User: An arginine on one helix of my target, a DUF4286 family protein from Pseudomonadota, lies against the binding loops of a nanobody. What does the interface around it look like?

Target sequence: MARYVFVVHTNAVEGRDDEFNDWYSGPHLVDLRRLPGVVSARRFRIAETQVREQPSSHRYLAIYEIETDDPQGFARELRARAGTELLATSPALAADASAYLWEQIE

Starting nanobody: EVQLVESGGGLVQPGGSLTLSCAASGFTFPIEYMAWYRQAPGKKRELVAGILSSGDTYYMDSVKGRFTISRDNAKNSVYLQMNSLRAEDTAVYYCAAVLENGYLAKYWGQGTLVTVSS

A model of the two together, with the target as the first chain:
């Protein structure tokens, strides 16, 4: 099976971080872990210490490790469930997310 | 703001055909993906078919070979050609769209009823 990471950079709507984190760390991670091929899910917040002086455009990060021989199936299932009861969204999620699937090359 | 308007639902006999249409307006980013979902009474809403801006399509297994999704990017419209309809296809059909900046945010239409009955 090939290995991927699904890497999601997000912001909370201004002033709604608690709501955003409650949703993300609660039901959202559970729903993401139920997708086929997901073997781990971890969340991060931007650290105080950075290598670059330019500020990050995003304050939150989620990394999902995926083992699959059907990455297209993962993408289709994510799109199908998003916004339904199987993978609910949150109004505390800002509309500037960046989400990409990365193939392991080493 | 973003509006999705479905049309084309109705009553049809088993084996018949219908074409559903959905027009999108009011969006502030390009539409990355459009799809049709359906919900039968007492059941959960389920994906029927989807189409990416690239033209790539996908279908739930029970409709493959019978339904065809297509898209007119110039009109920001999506269509569902439904052939060989069966009683189990009876549902309210919903159009959905995701914008390129929206990750999981999905816009929904009001729905159009399809009834397949003798």
């Amino acid at each position: 099976m090939a290995r991927y990471v699904f890497v999601v950079h997000t912001n909370a709507v201004e002033g709604r971080d608690d709501e955003f984190n409650d949703w993300y760390s609660g039901p959202h991670l559970v729903d993401l872990r139920r997708l086929p091929g997901v073997v781990s899910a971890r969340r991060f917040r931007i650290a105080e210490t950075q290598v670059r002086e330019q500020p990050s455009s995003h304050r939150y990060l989620a990394i999902y490790e995926i083992e699959t021989d059907d990455p297209q199936g993962f993408a289709r299932e994510l799109r199908a469930r998003a916004g339904t009861e199987l993978l609910a969204t949150s109004p505390a999620l800002a509309a500037d997310a960046s989400a990409y699937l990365w193939e392991q090359i080493e | 703001e973003v509006q999705l308007v479905e049309s084309g639902g109705g009553l049809v006999q088993p084996g018949g055909s219908l074409t559903l249409s959905c027009a999108a307006s009011g969006f502030t980013f390009p539409i990355e993906y459009m799809a049709w979902y359906r919900q039968a009474p007492g059941k959960k809403r389920e994906l029927v078919a989807g189409i990416l801006s690239s033209g790539d399509t996908y279908y739930m297994d029970s409709v493959k070979g019978r339904f065809t999704i297509s898209r007119d990017n110039a009109k920001n419209s999506v269509y569902l050609q439904m052939n060989s309809l069966r009683a189990e296809d009876t549902a309210v059909y919903y159009c959905a769209a995701v914008l390129e900046n929206g990750y999981l945010a999905k816009y929904w239409g009001q729905g159009t009823l399809v009834t397949v009955s003798s």

Expert: That is target Arg79, with each chain numbered sequentially rather than by an antibody scheme. All structures and effects described here are a structural model's predictions, plausible but untested by experiment.

Binder Tyr33 in CDR1 and Leu52 in CDR2 rest against Arg79, while framework residues Tyr37, Lys44, Leu47 and Trp108 meet the target stretch from Ala80 to Glu85. From CDR3, Tyr103 reaches the target's strand residues Phe6, Val8 and Ala99, and Leu104 lies against its loop residues Ala82, Leu87 and Thr89. Each candidate is compared with the baseline, the best design so far, beginning with this one.

User: What does Leu52Tyr in CDR2 do?

Expert: It is predicted to be strongly deleterious. Leucine sits against target Arg79, whereas the tyrosine candidate has no reliable binding pose. The larger, stiffer ring may not fit beside the arginine, so the baseline keeps Leu52.

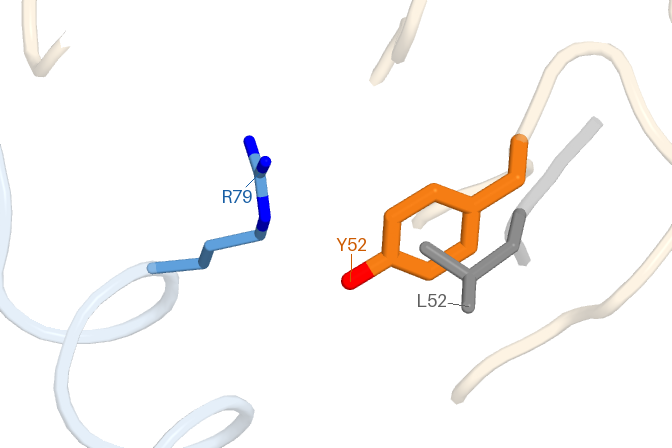
Leu52Tyr is shown beside target Arg79, with the old side chain in gray, the new one in orange and target residues in blue. The close-ups each come from a single predicted structure, whose polar contacts are dashed; some don't hold up in repeat predictions, and the text doesn't count them.

User: What about Ala105Gln in CDR3?

Expert: Predicted affinity falls sharply. Alanine has no lasting contact with the target, and with glutamine the nanobody cannot be placed confidently. No lost alanine contact explains this, though a long polar side chain may suit this part of the loop poorly.

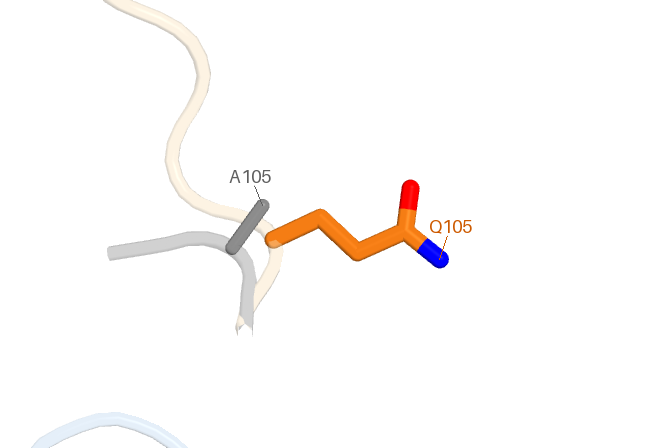
Ala105Gln is laid onto the baseline pose, with no target residue near enough to be drawn.

User: And Leu104Tyr, next door?

Expert: This mutation is predicted to be highly deleterious. Leucine nestles against target Ala82, Leu87 and Thr89, and tyrosine leaves the binding mode uncertain. The target loop probably accommodates a compact aliphatic group better than a broad ring with a hydroxyl. The starting design remains the baseline.

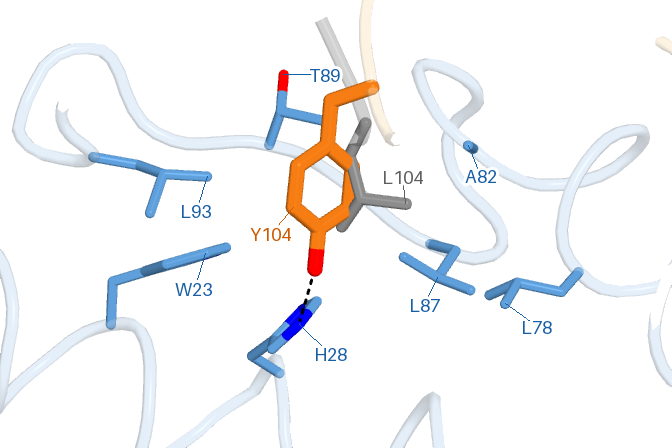
Leu104Tyr is shown among target Trp23, His28, Leu78, Ala82, Leu87, Thr89 and Leu93.

User: How does Ala105Pro fare?

Expert: Predicted affinity rises greatly, and this candidate becomes the baseline. Where alanine has no steady partner, proline presses against target Ala82 and Gly83, and the pose shifts. Binder Tyr37 trades its hydrogen bonds to the backbone of target Arg79 and Ala80 for one to Ala82, and its packing moves from Ala80 to Gly83. Binder Arg45 also gains a hydrogen bond to the Gly83 backbone.

Proline restricts its own backbone while offering a small nonpolar surface, so it plausibly holds CDR3 in a shape that matches the target loop.

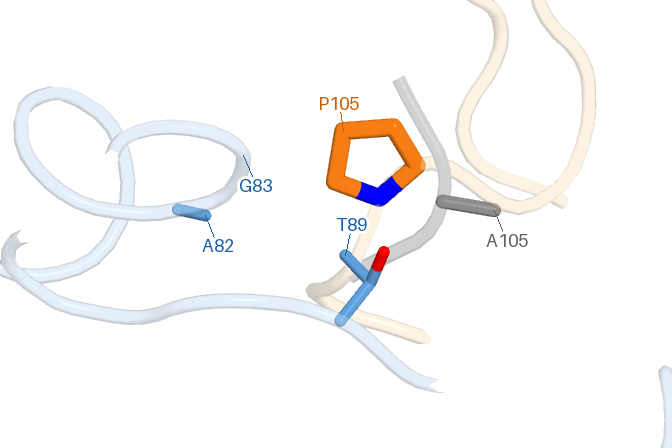
Ala105Pro is shown with target Ala82, Gly83 and Thr89.

User: What happens with Pro105Glu?

Expert: A large fall in affinity is predicted. The proline ring that meets target Ala82 and Gly83 is gone, and no dependable pose emerges. Glutamate frees the backbone and brings a charge that is costly to bury, and either could contribute. Pro105 stays.

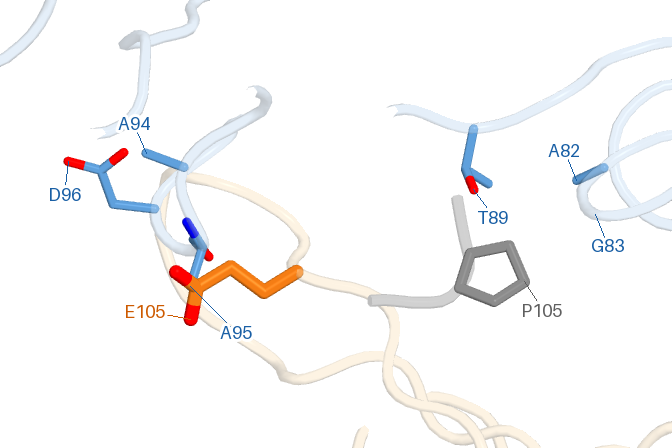
Pro105Glu is laid onto the baseline pose near target Ala82, Gly83, Thr89, Ala94, Ala95 and Asp96.

User: What is the prediction for Tyr103Leu in CDR3?

Expert: It is predicted to be strongly deleterious. In the current baseline, tyrosine lies among target Phe6, Val8, His28, Leu78 and Ala99 and hydrogen-bonds to His28. Leucine keeps only the Phe6 and Leu78 contacts. It has no hydroxyl, and it seems too short to fill this pocket between the strands and helices.

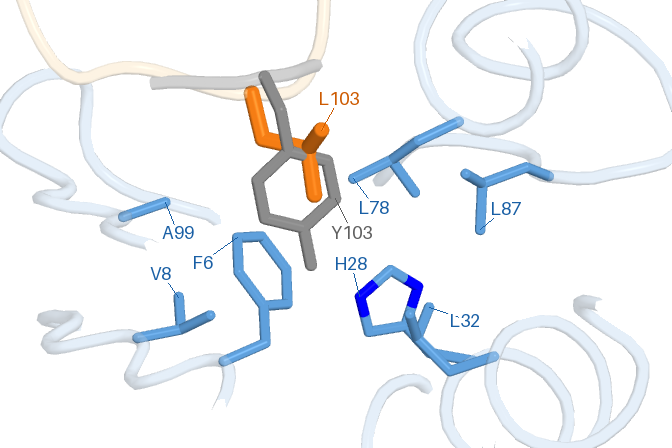
Tyr103Leu is shown among target Phe6, Val8, His28, Leu32, Leu78, Leu87 and Ala99.

User: And Lys106Trp, further along CDR3?

Expert: Predicted affinity drops steeply, so Lys106 is retained. Lysine hydrogen-bonds to the backbone of target Leu93 and rests on Ala95, while tryptophan only grazes Thr89. Elsewhere, binder Asn101 loses its hydrogen bonds to target Ala99 and Tyr100, and binder Tyr103 loses touch with target Leu78. This suggests that the bulky ring both fails to replace the slender hydrogen-bond donor and unsettles the rest of CDR3.

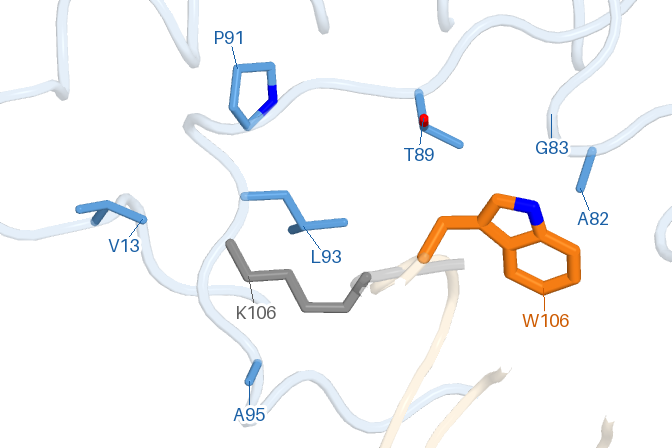
Lys106Trp is shown with target Val13, Ala82, Gly83, Thr89, Pro91, Leu93 and Ala95.

User: How about Asn101Gly in the same loop?

Expert: The mutation is predicted to be beneficial, and it joins Pro105 in the baseline. Asparagine contacts target Ser98 and Tyr100, hydrogen-bonds to Tyr100, and forms a backbone-to-backbone hydrogen bond with Ala99. Glycine keeps only that backbone bond, while binder Tyr103 gains a hydrogen bond to target Tyr24.

Glycine can adopt backbone angles that strain other residues, which may let the loop settle against the target strand and seat Tyr103 better. That could outweigh the lost side-chain contacts.

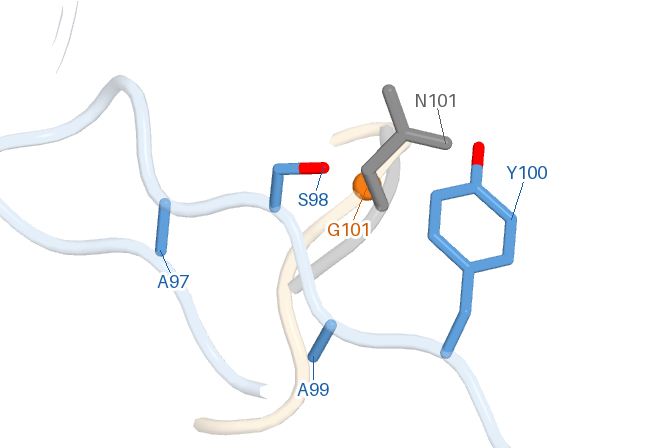
Asn101Gly is shown beside target Ala97, Ser98, Ala99 and Tyr100.

User: What does Pro105Leu do on this baseline?

Expert: It lowers predicted affinity by a wide margin. Leucine touches target Ala95 instead of Ala82 and Gly83, and the nanobody shifts. Binder Tyr37 leaves target Ala82 and Gly83 for its original backbone partners, Arg79 and Ala80, and binder Tyr58 moves from target Arg79 to Arg76. Being nonpolar is apparently not enough to stand in for proline.

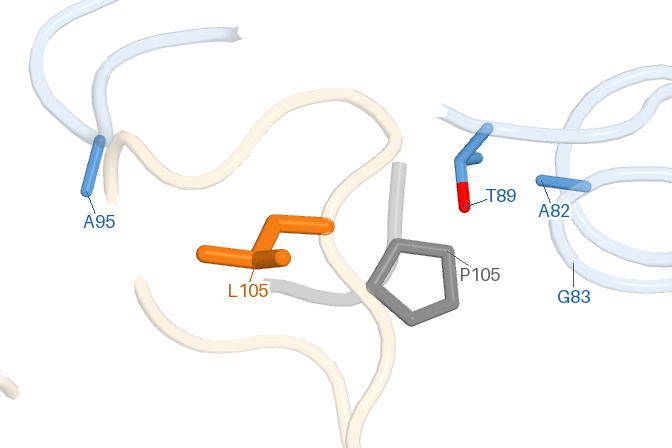
Pro105Leu is shown with target Ala82, Gly83, Thr89 and Ala95.

User: And Tyr103Ile?

Expert: That is predicted to be deleterious. Isoleucine still meets target Phe6 and Leu78, but it lacks tyrosine's packing against Val8, His28 and Ala99 and its hydrogen bonds to Tyr24 and His28. Binder Leu104 also exchanges its contact with target His28 for one with Leu93. An aliphatic side chain appears to satisfy only part of the pocket, and Tyr103 stays.

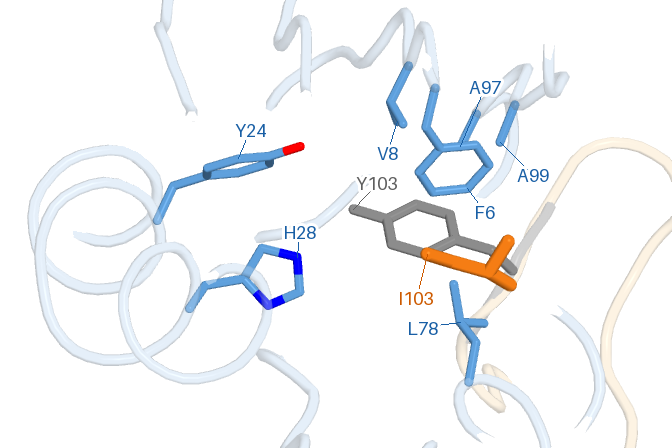
Tyr103Ile is shown among target Phe6, Val8, Tyr24, His28, Leu78, Ala97 and Ala99.

User: How does Leu104Arg compare with the baseline?

Expert: Its predicted affinity is far lower. Leucine now lies against target Trp23, His28, Ala82, Leu87 and Thr89, and the arginine candidate yields no trustworthy pose. Charge is probably unwelcome in this largely nonpolar setting, and the earlier tyrosine result suggests that size matters too.

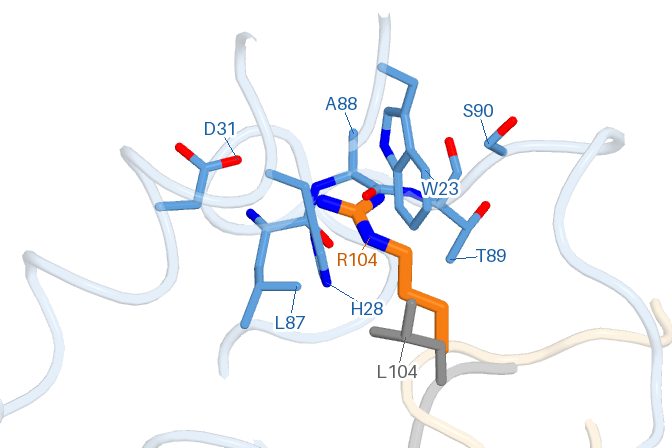
Leu104Arg is laid onto the baseline pose near target Trp23, His28, Asp31, Leu87, Ala88, Thr89 and Ser90.

User: What about Tyr103Leu with Gly101 in place?

Expert: Here too it is predicted to be strongly deleterious. Leucine reaches only target Phe6 and Leu78, giving up the wider packing and the hydrogen bonds to Tyr24 and His28. Binder Tyr58 slides from target Arg79 to Ala80, and binder Leu104 picks up target Leu93. Whatever freedom glycine gives the loop, it does not seem to make up for the missing ring and hydroxyl.

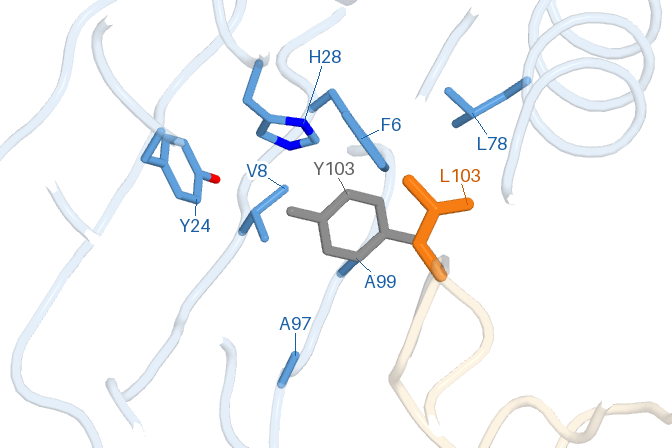
Tyr103Leu is shown with target Phe6, Val8, Tyr24, His28, Leu78, Ala97 and Ala99.

User: What follows from Gly101Ile?

Expert: Predicted affinity falls, and the baseline keeps glycine. The backbone hydrogen bond to target Ala99 disappears, and isoleucine finds no stable contact of its own. Binder Tyr103 loses target Leu78, binder Leu104 swaps target His28 for Leu93, and binder Tyr58 moves from target Arg79 to Ala80. Binder Lys106 does gain a hydrogen bond to the backbone of target Pro91. Isoleucine branches close to the backbone and may hinder the loop shape that glycine adopts easily and asparagine tolerates.

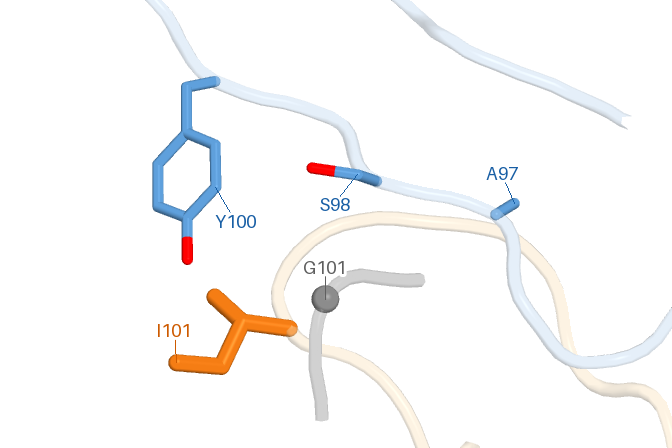
Gly101Ile is shown beside target Ala97, Ser98 and Tyr100.

User: And Leu99Val, earlier in CDR3?

Expert: It is predicted to be neutral, so the baseline is unchanged. Leucine rests on target Ala95, which the shorter valine only brushes. That contact seems to contribute little.

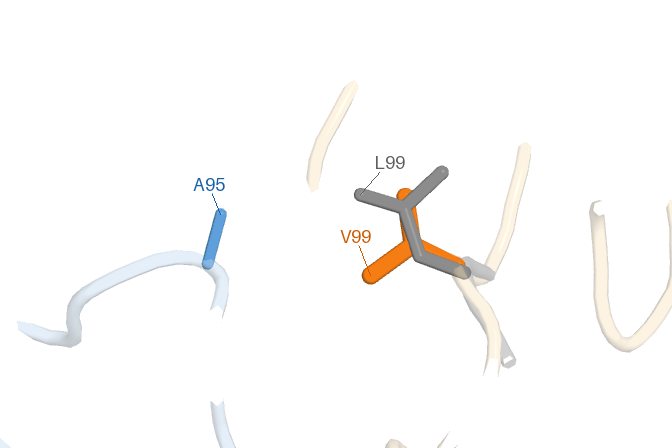
Leu99Val is shown next to target Ala95.

User: What does Pro105Gly do?

Expert: Predicted affinity falls a long way. Glycine has no persistent contact in place of proline's with target Ala82 and Gly83. The pose shifts much as it does with leucine: binder Tyr37 returns to the backbone of target Arg79 and Ala80, and binder Tyr58 to target Arg76. Small, large, nonpolar and charged alternatives all trail proline, which points to its ring and constrained backbone as the likely advantage.

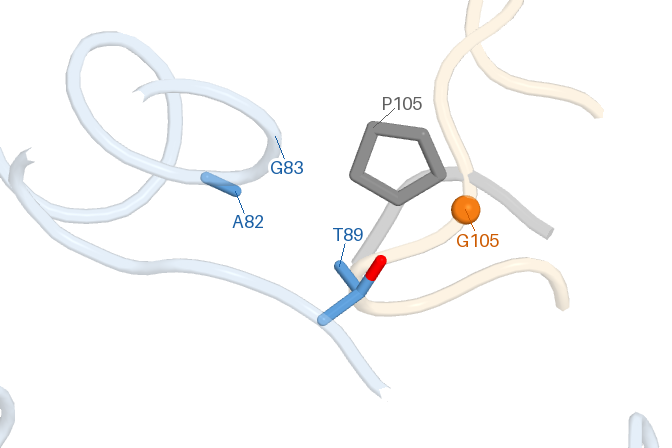
Pro105Gly is shown with target Ala82, Gly83 and Thr89.

User: How does Tyr58Asp in CDR2 fare?

Expert: It is predicted to be beneficial and enters the baseline. Tyrosine simply lies against target Arg79, whereas aspartate forms a salt bridge with it. Pairing opposite charges probably suits this spot better than aromatic packing does.

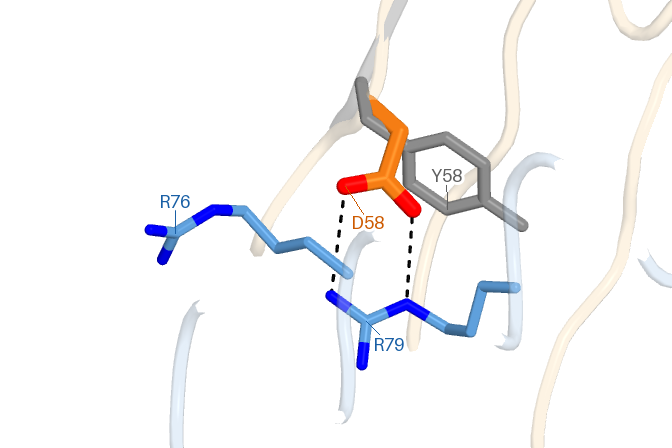
Tyr58Asp is shown with target Arg76 and Arg79.

User: Which design is best overall?

Expert: The candidate carrying Tyr58Asp, Asn101Gly and Ala105Pro. Its predicted affinity is far above that of the start, and its interface is modelled with confidence.

Its sequence: EVQLVESGGGLVQPGGSLTLSCAASGFTFPIEYMAWYRQAPGKKRELVAGILSSGDTDYMDSVKGRFTISRDNAKNSVYLQMNSLRAEDTAVYYCAAVLEGGYLPKYWGQGTLVTVSS

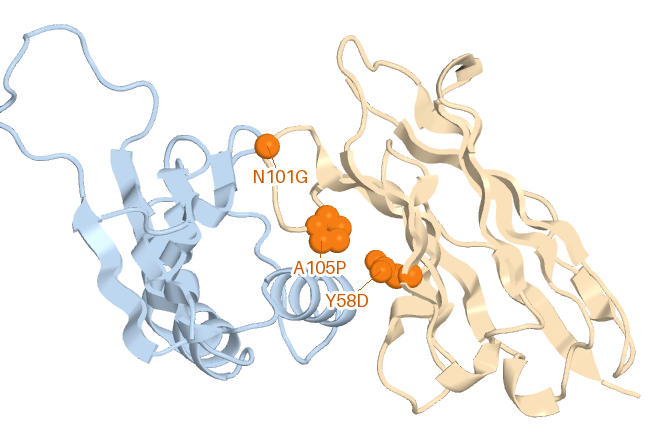
The whole final complex is shown with the target in pale blue, the binder in pale orange and the side chains that differ from the start as orange spheres.

User: So what does this target want from a binder?

Expert: The predictions favor an interface built around CDR3. Binder position 103 wants tyrosine, whose ring fills the pocket by target Phe6, Val8 and Leu78 while its hydroxyl can bond to Tyr24 and His28. Position 104 suits leucine, set against target Trp23, His28, Ala82 and Thr89, and position 106 suits lysine, which reaches the backbone of target Leu93. Loop shape seems to matter as well, with flexible glycine preferred at 101, beside target Ala99, and rigid proline at 105, against target Ala82 and Gly83.

Outside CDR3, the predictions favor aspartate at 58 to pair with target Arg79, alongside binder Tyr33 and Leu52. Framework Tyr37 and Arg45 bond to the target loop's backbone and Lys44 pairs with target Glu85, though no candidate tests these positions.

Binder position 99 accepts either leucine or valine. The predictions argue against bulkier residues at 52, 104 and 106, aliphatic ones at 103, isoleucine at 101, and giving up proline at 105.